The target is an S-protein homolog from Cucurbitaceae.

Target sequence: MASNNGKIKSQETGPELPKPHEPLVTFHKFNIRIYNELQMYLLDSHCYSKDDDLGTKVLYPNDEQSWSFRGNWLGTTNFHCKLEWENGYLEFDAFSNDVKFLTNFCAKSSCCWSARQDGVYLTNQNGQVVFNQNWEMIRT

Starting minibinder: VSEDEEQSRDGQKMLARIERLRAELEADPGSKETRDQLIVALILLPGPEGAAPQVRAINAAAAQ

The predicted pose of the binder on its target:
Amino acid sequence: MASNNGKIKSQETGPELPKPHEPLVTFHKFNIRIYNELQMYLLDSHCYSKDDDLGTKVLYPNDEQSWSFRGNWLGTTNFHCKLEWENGYLEFDAFSNDVKFLTNFCAKSSCCWSARQDGVYLTNQNGQVVFNQNWEMIRT
Amino acid sequence: VSEDEEQSRDGQKMLARIERLRAELEADPGSKETRDQLIVALILLPGPEGAAPQVRAINAAAAQ
């Protein structure tokens, strides 16, 4: 069974520490969003991590899928997404513990991905929507 | 043991890891790997004022 990676749930780690009281510390909560900006096309989105499979979602034009999770002290959370629509397909990591990804795109509260007809885009820390990569396949 | 105690223990483990990474970086200021690991750890377990000030300071020092 997968551990509590990426969800708000109890974790079992290590022996008890002998501390009289501690400041409240909590791991950062991330939010991932997938926007369908294909104008007139449905987008199939299937995102999952080791512990959580979100299933296939069908996003109407201008709709989004979003979900949240907390990091863990091992830094192991990864969400992988498969996006598919009439003219494109892509598999990519929508979240990883890569320093450039986290600081340039996810440093605040949300990692925002946008599916457009000419590619997949990611919003940077300044709110600019930046081209990330091409669709792998356009088949009809 | 409660969920708060488990989270507190994981938090203490991460705080100890952050301290070790700071010391390692001080001993080897050119280590990109150590710097990246420290930045990720601070993002994952931010203090009450958030991670951004510390990350900016670490990155500013590296730009020297």
């Amino acid at each position: 069974m997968a551990s509590n990676n990426g969800k708000i749930k109890s974790q079992e780690t290590g022996p008890e520490l002998p501390k009289p009281h501690e400041p409240l510390v909590t791991f950062h909560k991330f939010n991932i969003r997938i926007y369908n900006e294909l104008q007139m096309y449905l987008l199939d989105s299937h995102c999952y991590s080791k512990d959580d499979d979100l299933g296939t979602k069908v996003l109407y034009p201008n709709d989004e899928q979003s979900w949240s999770f907390r990091g863990n002290w091992l830094g192991t959370t990864n969400f992988h997404c498969k996006l598919e629509w009439e003219n494109g397909y892509l598999e990519f990591d929508a979240f990883s513990n890569d320093v450039k990804f986290l600081t340039n795109f996810c440093a605040k509260s949300s990692c925002c991905w946008s599916a457009r007809q000419d590619g997949v885009y990611l919003t940077n820390q300044n709110g600019q929507v930046v081209f990330n990569q091409n669709w792998e396949m356009i088949r009809t | 043991v409660s969920e708060d105690e488990e989270q507190s223990r994981d938090g203490q483990k991460m705080l100890a890891r952050i301290e070790r990474l700071r010391a390692e970086l001080e001993a080897d200021p050119g280590s990109k790997e150590t710097r990246d690991q420290l930045i990720v750890a601070l993002i994952l377990l931010p203090g009450p004022e958030g991670a951004a000030p510390q990350v900016r300071a670490i990155n500013a020092a590296a730009a020297q």

Every structure described here, and every gain, loss or lack of change, is a computational estimate rather than a measurement.

The first variant puts E5R/M14I into helix 1 of the binder, and it ranks far lower than the starting design. Originally, M14 rests against the target's F27 and W73, while E5 has no lasting contact. The variant cannot be placed reliably on the target. A shorter, beta-branched isoleucine may fit those aromatic rings less well than a flexible methionine, although E5R could share the blame. The starting design remains the template, the sequence on which further mutations are made.

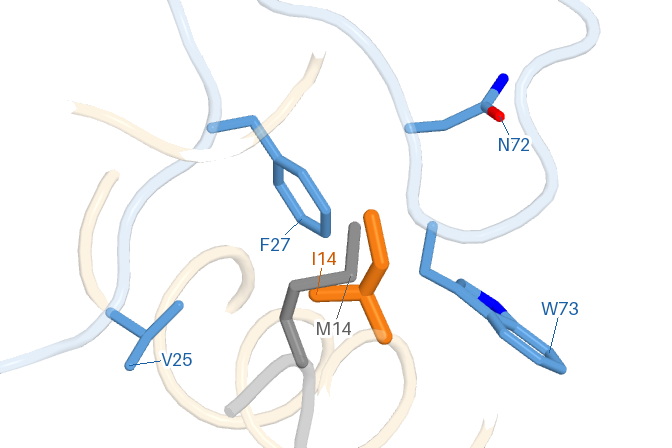
M14I is shown with the old side chain in gray, the new one in orange, and target residues V25, F27, N72 and W73 in blue. Dashes in these pictures mark polar contacts in a single prediction; the text follows the consensus of the predictions, so the two can differ.

M14F on its own is expected to hurt badly. Here too, the methionine's packing against target F27 and W73 gives way to a complex with no dependable arrangement. Phenylalanine is hydrophobic and often pairs well with other aromatics, so the likely problem is shape: a rigid ring cannot bend into a space as methionine can.

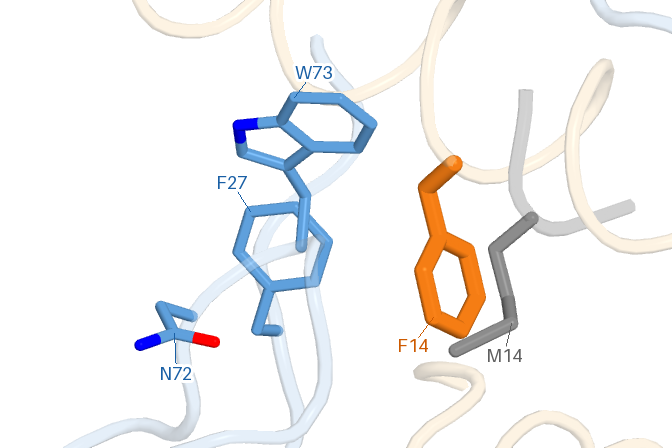
M14F is shown beside target residues F27, N72 and W73.

With D10Q, one turn earlier on helix 1, the binder is predicted to bind more tightly. Aspartate already lies against target F27 and W73. Glutamine keeps both contacts and adds a hydrogen bond to the W73 backbone, while the binder shifts and brings its R17 against W73 as well. A longer polar side chain probably reaches this surface more comfortably. D10Q goes into the template.

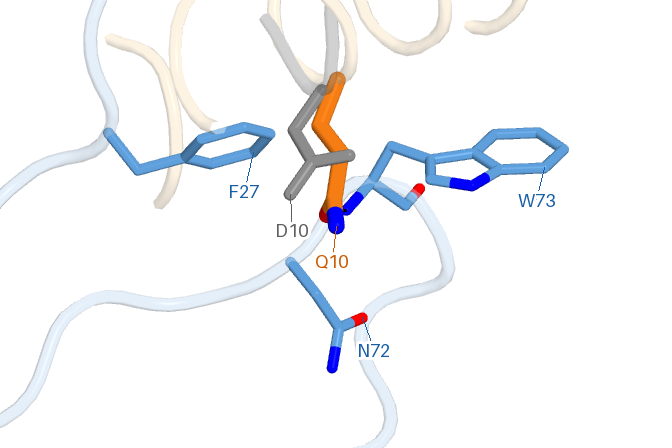
D10Q is shown near target F27, N72 and W73, with the old binder laid onto the new pose.

Q10E/N59E ranks about level with the template. Glutamate at binder position 10 still sits against target F27 and W73 but gives up the backbone hydrogen bond, and position 59, on helix 3, makes no stable contact as either residue. This suggests that glutamine's length may matter more than that bond, though the two mutations could be offsetting each other. Neither is kept.

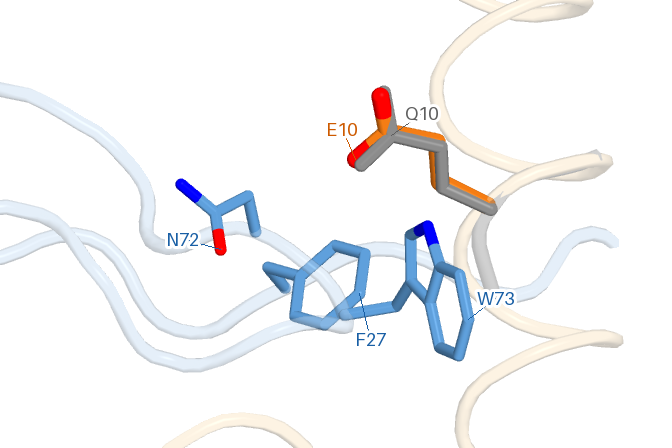
Q10E appears with target F27, N72 and W73, the old binder superimposed on the new pose.

Q7W, on helix 1, is predicted to bind more weakly. The glutamine donates a hydrogen bond to the backbone of target F27, whereas tryptophan leans on F27 and R70. The added surface apparently does not make up for putting a bulky ring where a slim polar side chain fits, and Q7 stays.

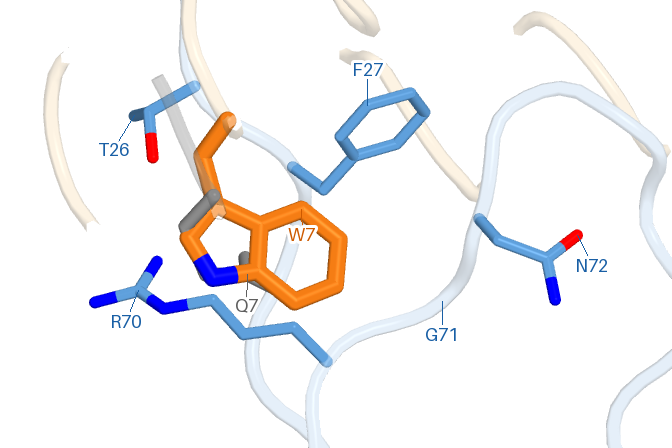
Q7W is drawn among target residues T26, F27, R70, G71 and N72.

The pair Q12K/I39R ranks far lower. In the template, Q12 on helix 1 only grazes target V25, and I39 on helix 2 makes a hydrophobic contact with target V99. The variant has no trustworthy binding geometry to inspect. Placing a long, charged arginine against a valine is the more obvious suspect, but its effect cannot be separated from that of Q12K.

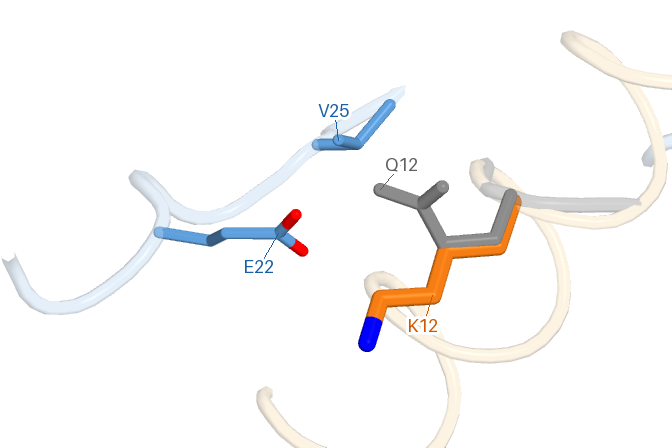
Q12K is shown with target residues E22 and V25.

G11A/N59R is expected to help. On helix 1, alanine brushes target V25 and F27 just as lightly as glycine does, though it generally makes a more stable helix. On helix 3, arginine reaches target T103, lying against it and forming a hydrogen bond where asparagine had no steady partner. The binder's R17 also gains a hydrogen bond to the backbone of target W73. Either mutation could contribute, and both join D10Q in the template.

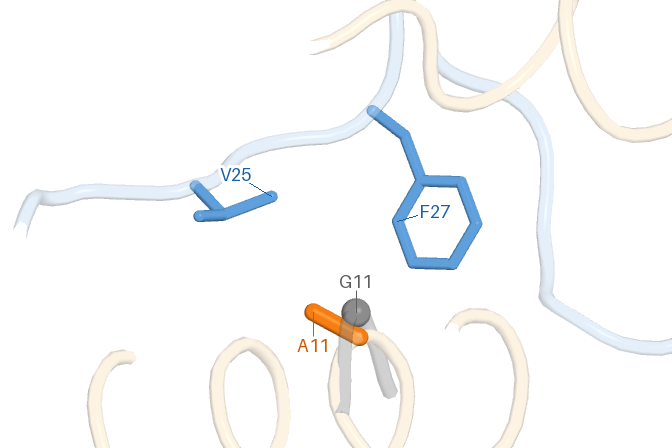
G11A is shown next to target residues V25 and F27.

The Q10F variant is predicted to bind much more weakly. Phenylalanine still contacts target F27 and W73, but its side chain cannot hydrogen bond to the W73 backbone, and the bond from binder R17 to that backbone disappears too. Since glutamate seems tolerated without glutamine's bond, the ring's bulk and stiffness probably matter here as well.

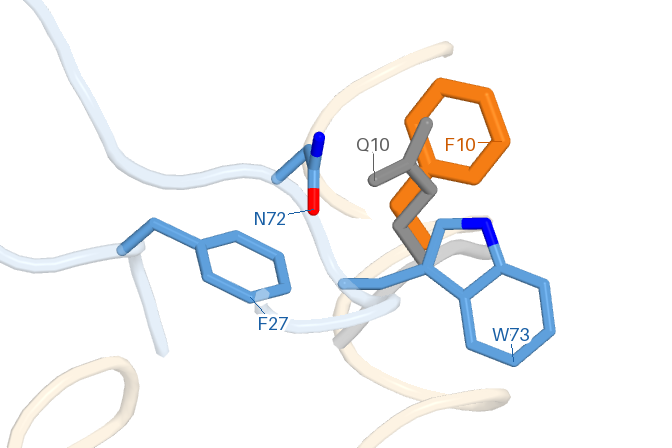
Q10F is drawn with target residues F27, N72 and W73.

On helix 2, V40Y ranks far below the template. The valine nestles against target N97, V99 and L102, and with tyrosine in its place no convincing complex emerges. The simplest reading is that this spot suits a compact hydrophobic group and has too little room for a phenol ring.

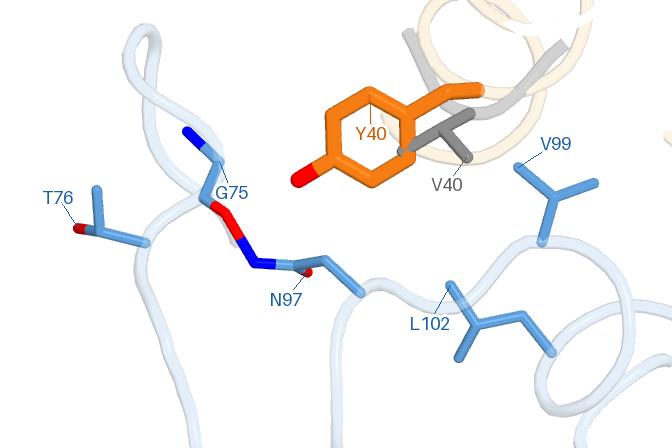
V40Y is shown among target residues G75, T76, N97, V99 and L102.

L45E, near the end of helix 2, is expected to hurt a great deal. Leucine covers target V25, T26 and F27, while glutamate leaves that stretch and only skims H28. The binder moves, bringing its A11 and P46 against target F27 and its G47 into a backbone hydrogen bond with target T26. In exchange, binder R17 and L44 lose their hydrogen bonds to target W73 and H28, respectively, and binder I43 leaves target F30. A charge is probably too costly to bury on this largely nonpolar patch.

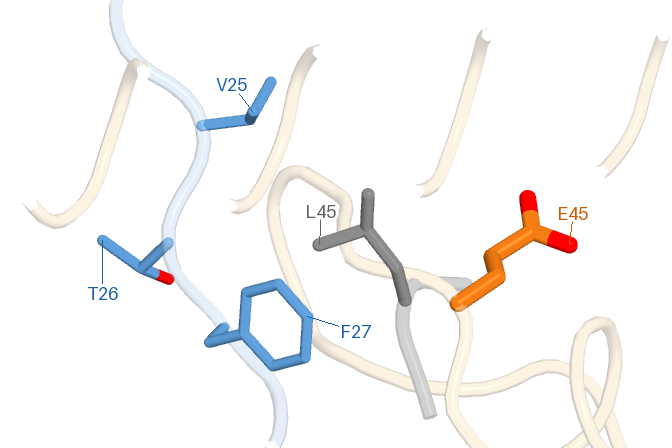
L45E is shown alongside target residues V25, T26 and F27.

Back on helix 1, A11Y ranks far lower. Alanine sits just within reach of target V25 and F27. Tyrosine makes fuller contact with V25, but the binder is displaced: its L45 comes off V25, and both Q10 and R17 lose their hydrogen bonds to the backbone of target W73. Position 11 seems to need a small residue so that the helix can lie close.

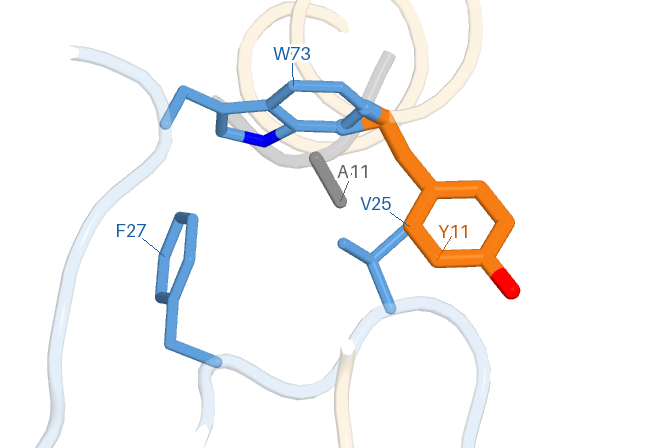
A11Y appears with target residues V25, F27 and W73.

With M14N/R59N, binding is predicted to be much weaker. These mutations remove both the methionine that rests on target F27 and W73 and the arginine that bonds to target T103, and the resulting complex is too uncertain to interpret. The loss cannot be divided between them, but it is consistent with position 14 preferring a long, flexible, nonpolar side chain.

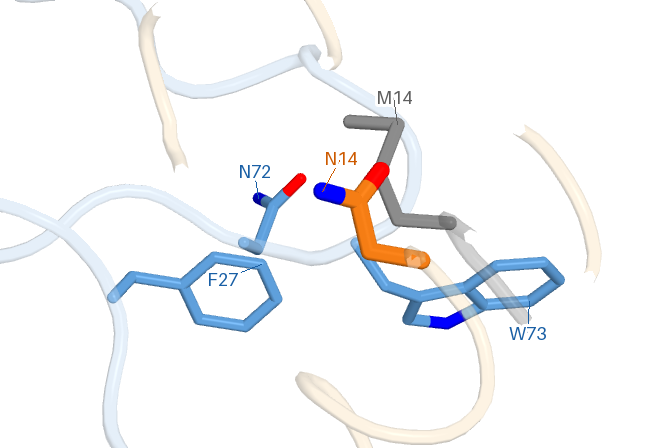
M14N is drawn beside target residues F27, N72 and W73.

Q7W, now on the template carrying D10Q/G11A/N59R, is again expected to hurt. This time the glutamine has only glancing contact with target T26, F27 and R70. Tryptophan settles on F27 and R70 as before, and binder Q10 and R17 both lose their hydrogen bonds to target W73. Q7 has no steady hydrogen bond to give up here, so an awkward fit of the large ring better explains the two results together.

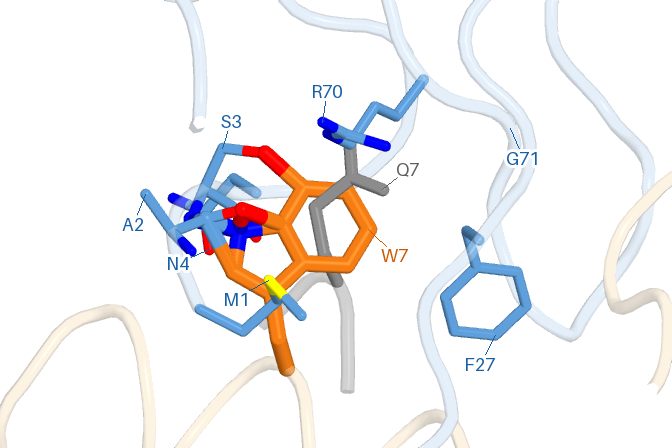
Q7W is shown with target F27, R70 and G71 and the target's N-terminal residues M1 to N4.

P46L, at the end of helix 2, ranks higher. Proline lies against target H28, which leucine hardly reaches. The binder repositions so that its Q7 contacts target T26 and F27 and hydrogen bonds to the F27 backbone, while its L45 lets go of target V25 and T26. The benefit therefore looks indirect, perhaps because removing proline's backbone constraint lets the binder seat differently. P46L is carried forward.

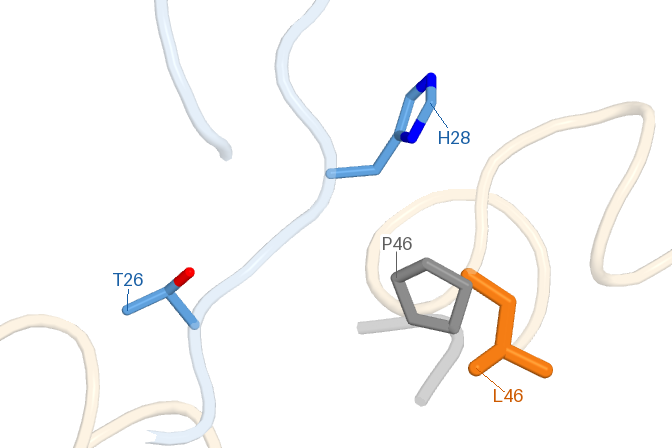
P46L is shown near target residues T26 and H28.

The binder with V40M is predicted to bind more weakly. Methionine retains valine's contacts with target N97, V99 and L102 and adds D98. Elsewhere, binder P48 meets target A107, but binder D36 loses its contact with V99. As with tyrosine, the extra size probably disturbs how helix 2 sits, and methionine's flexibility may explain the milder penalty. V40 stays.

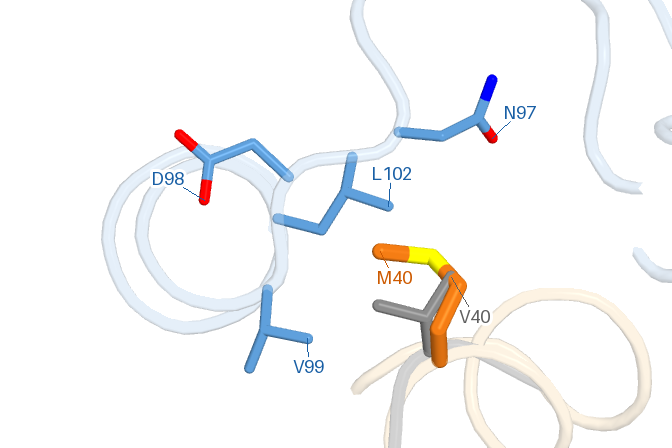
V40M is drawn among target residues N97, D98, V99 and L102.

R17N, on helix 1, is expected to make little difference. Arginine lies on target W73 and hydrogen bonds to its backbone, whereas the shorter asparagine scarcely reaches it. Binder Q10 also loses its packing against target F27. These lost contacts do not explain a neutral result, which suggests that the R17 interaction is dispensable. The template keeps arginine.

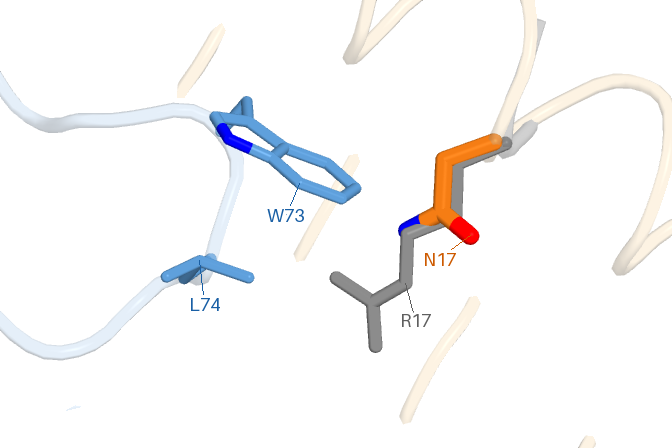
R17N is shown next to target residues W73 and L74.

I43T/P48E is predicted to bind more tightly. On helix 2, isoleucine's packing against target L102 becomes a light touch of threonine on F30, L102 and T103. On helix 3, proline's contacts with target F30 and S109 give way to hydrogen bonds, from E48 to the backbone of target K108 and from its own backbone to S109. Binder L44 trades its backbone bond with target H28 for packing on G75 and L102. Replacing proline frees a backbone NH, and the smaller threonine may let L44 settle in, but neither mutation is tested alone. Both enter the template.

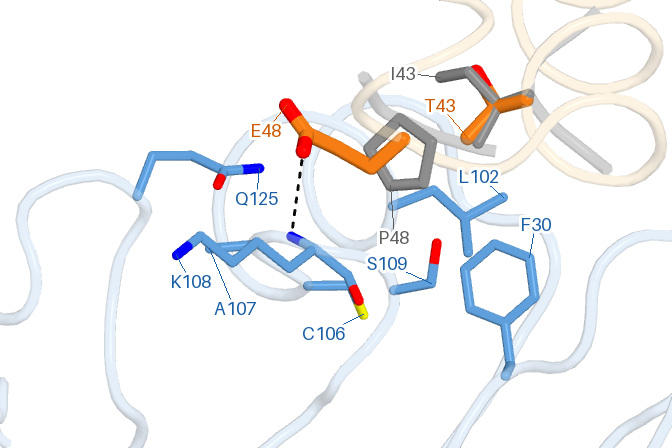
P48E and I43T are shown with target residues F30, L102, C106, A107, K108, S109 and Q125.

R59N, which restores the original residue on helix 3, ranks lower. Arginine hydrogen bonds to target T103, and asparagine makes no lasting contact, presumably because it is too short. This isolates position 59 and supports a real contribution from arginine to the earlier G11A/N59R gain, while leaving alanine's share unknown. R59 is retained.

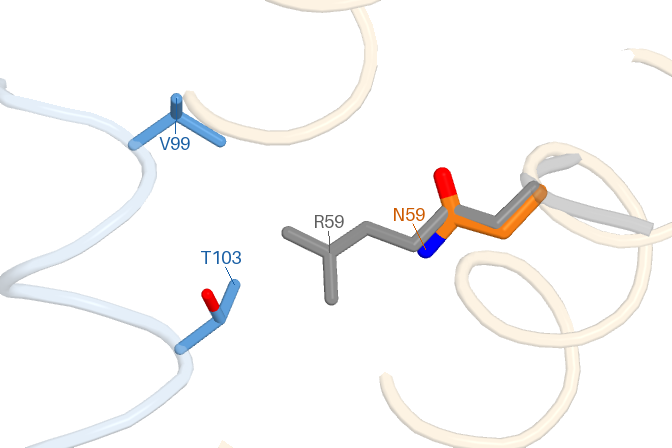
R59N is drawn with target residues V99 and T103.

The best design overall carries D10Q/G11A/I43T/P46L/P48E/N59R. It ranks far higher than the starting design, and its interface is modelled with confidence.

Final sequence: VSEDEEQSRQAQKMLARIERLRAELEADPGSKETRDQLIVALTLLLGEEGAAPQVRAIRAAAAQ

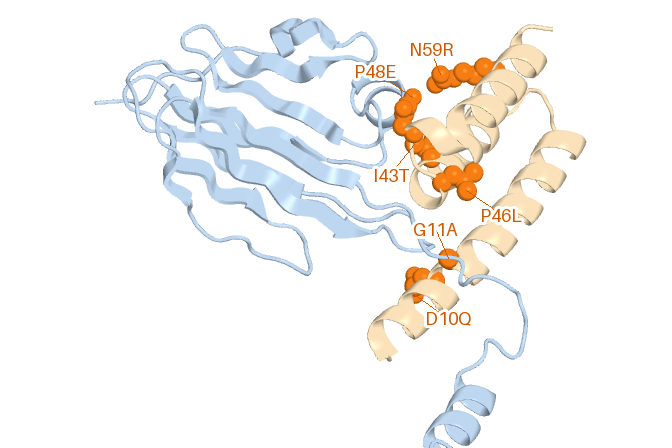
The whole final complex is shown with the target in pale blue, the binder in pale orange, and the side chains that differ from the start as orange spheres.

For this target, the predictions favor a binder that covers two mostly hydrophobic patches with closely fitting side chains. Helix 1 takes the patch around target F27 and W73. There the preferred binder residues are a flexible methionine at 14, a small residue such as alanine at 11, and slim polar side chains at 7 and 10. In the final model, Q7 hydrogen bonds to the backbone of target F27 and G71, and Q10 to that of W73. Binder K13 and R17 also lie against W73, although R17 appears replaceable.

Helix 2 takes the patch around target V99 and L102. Binder D36 and I39 contact V99, a compact valine is favored at 40, and L44 rests on target G75, F95 and L102. Leucine is strongly preferred to glutamate at 45, where it contacts target F27 and forms a backbone hydrogen bond with H28. Beyond that, the predictions favor leucine over proline at 46, E48 in combination with T43 near target K108 and S109, and a long hydrogen bond donor such as arginine at 59 to reach target T103.

The predictions disfavor aromatic rings at binder positions 7, 10, 11, 14 and 40, extra bulk at 40 even when it is flexible, and a charge at 45 or possibly 39. Touching more of the target is not enough in these models: a larger side chain often gains a contact of its own while costing its neighbors theirs.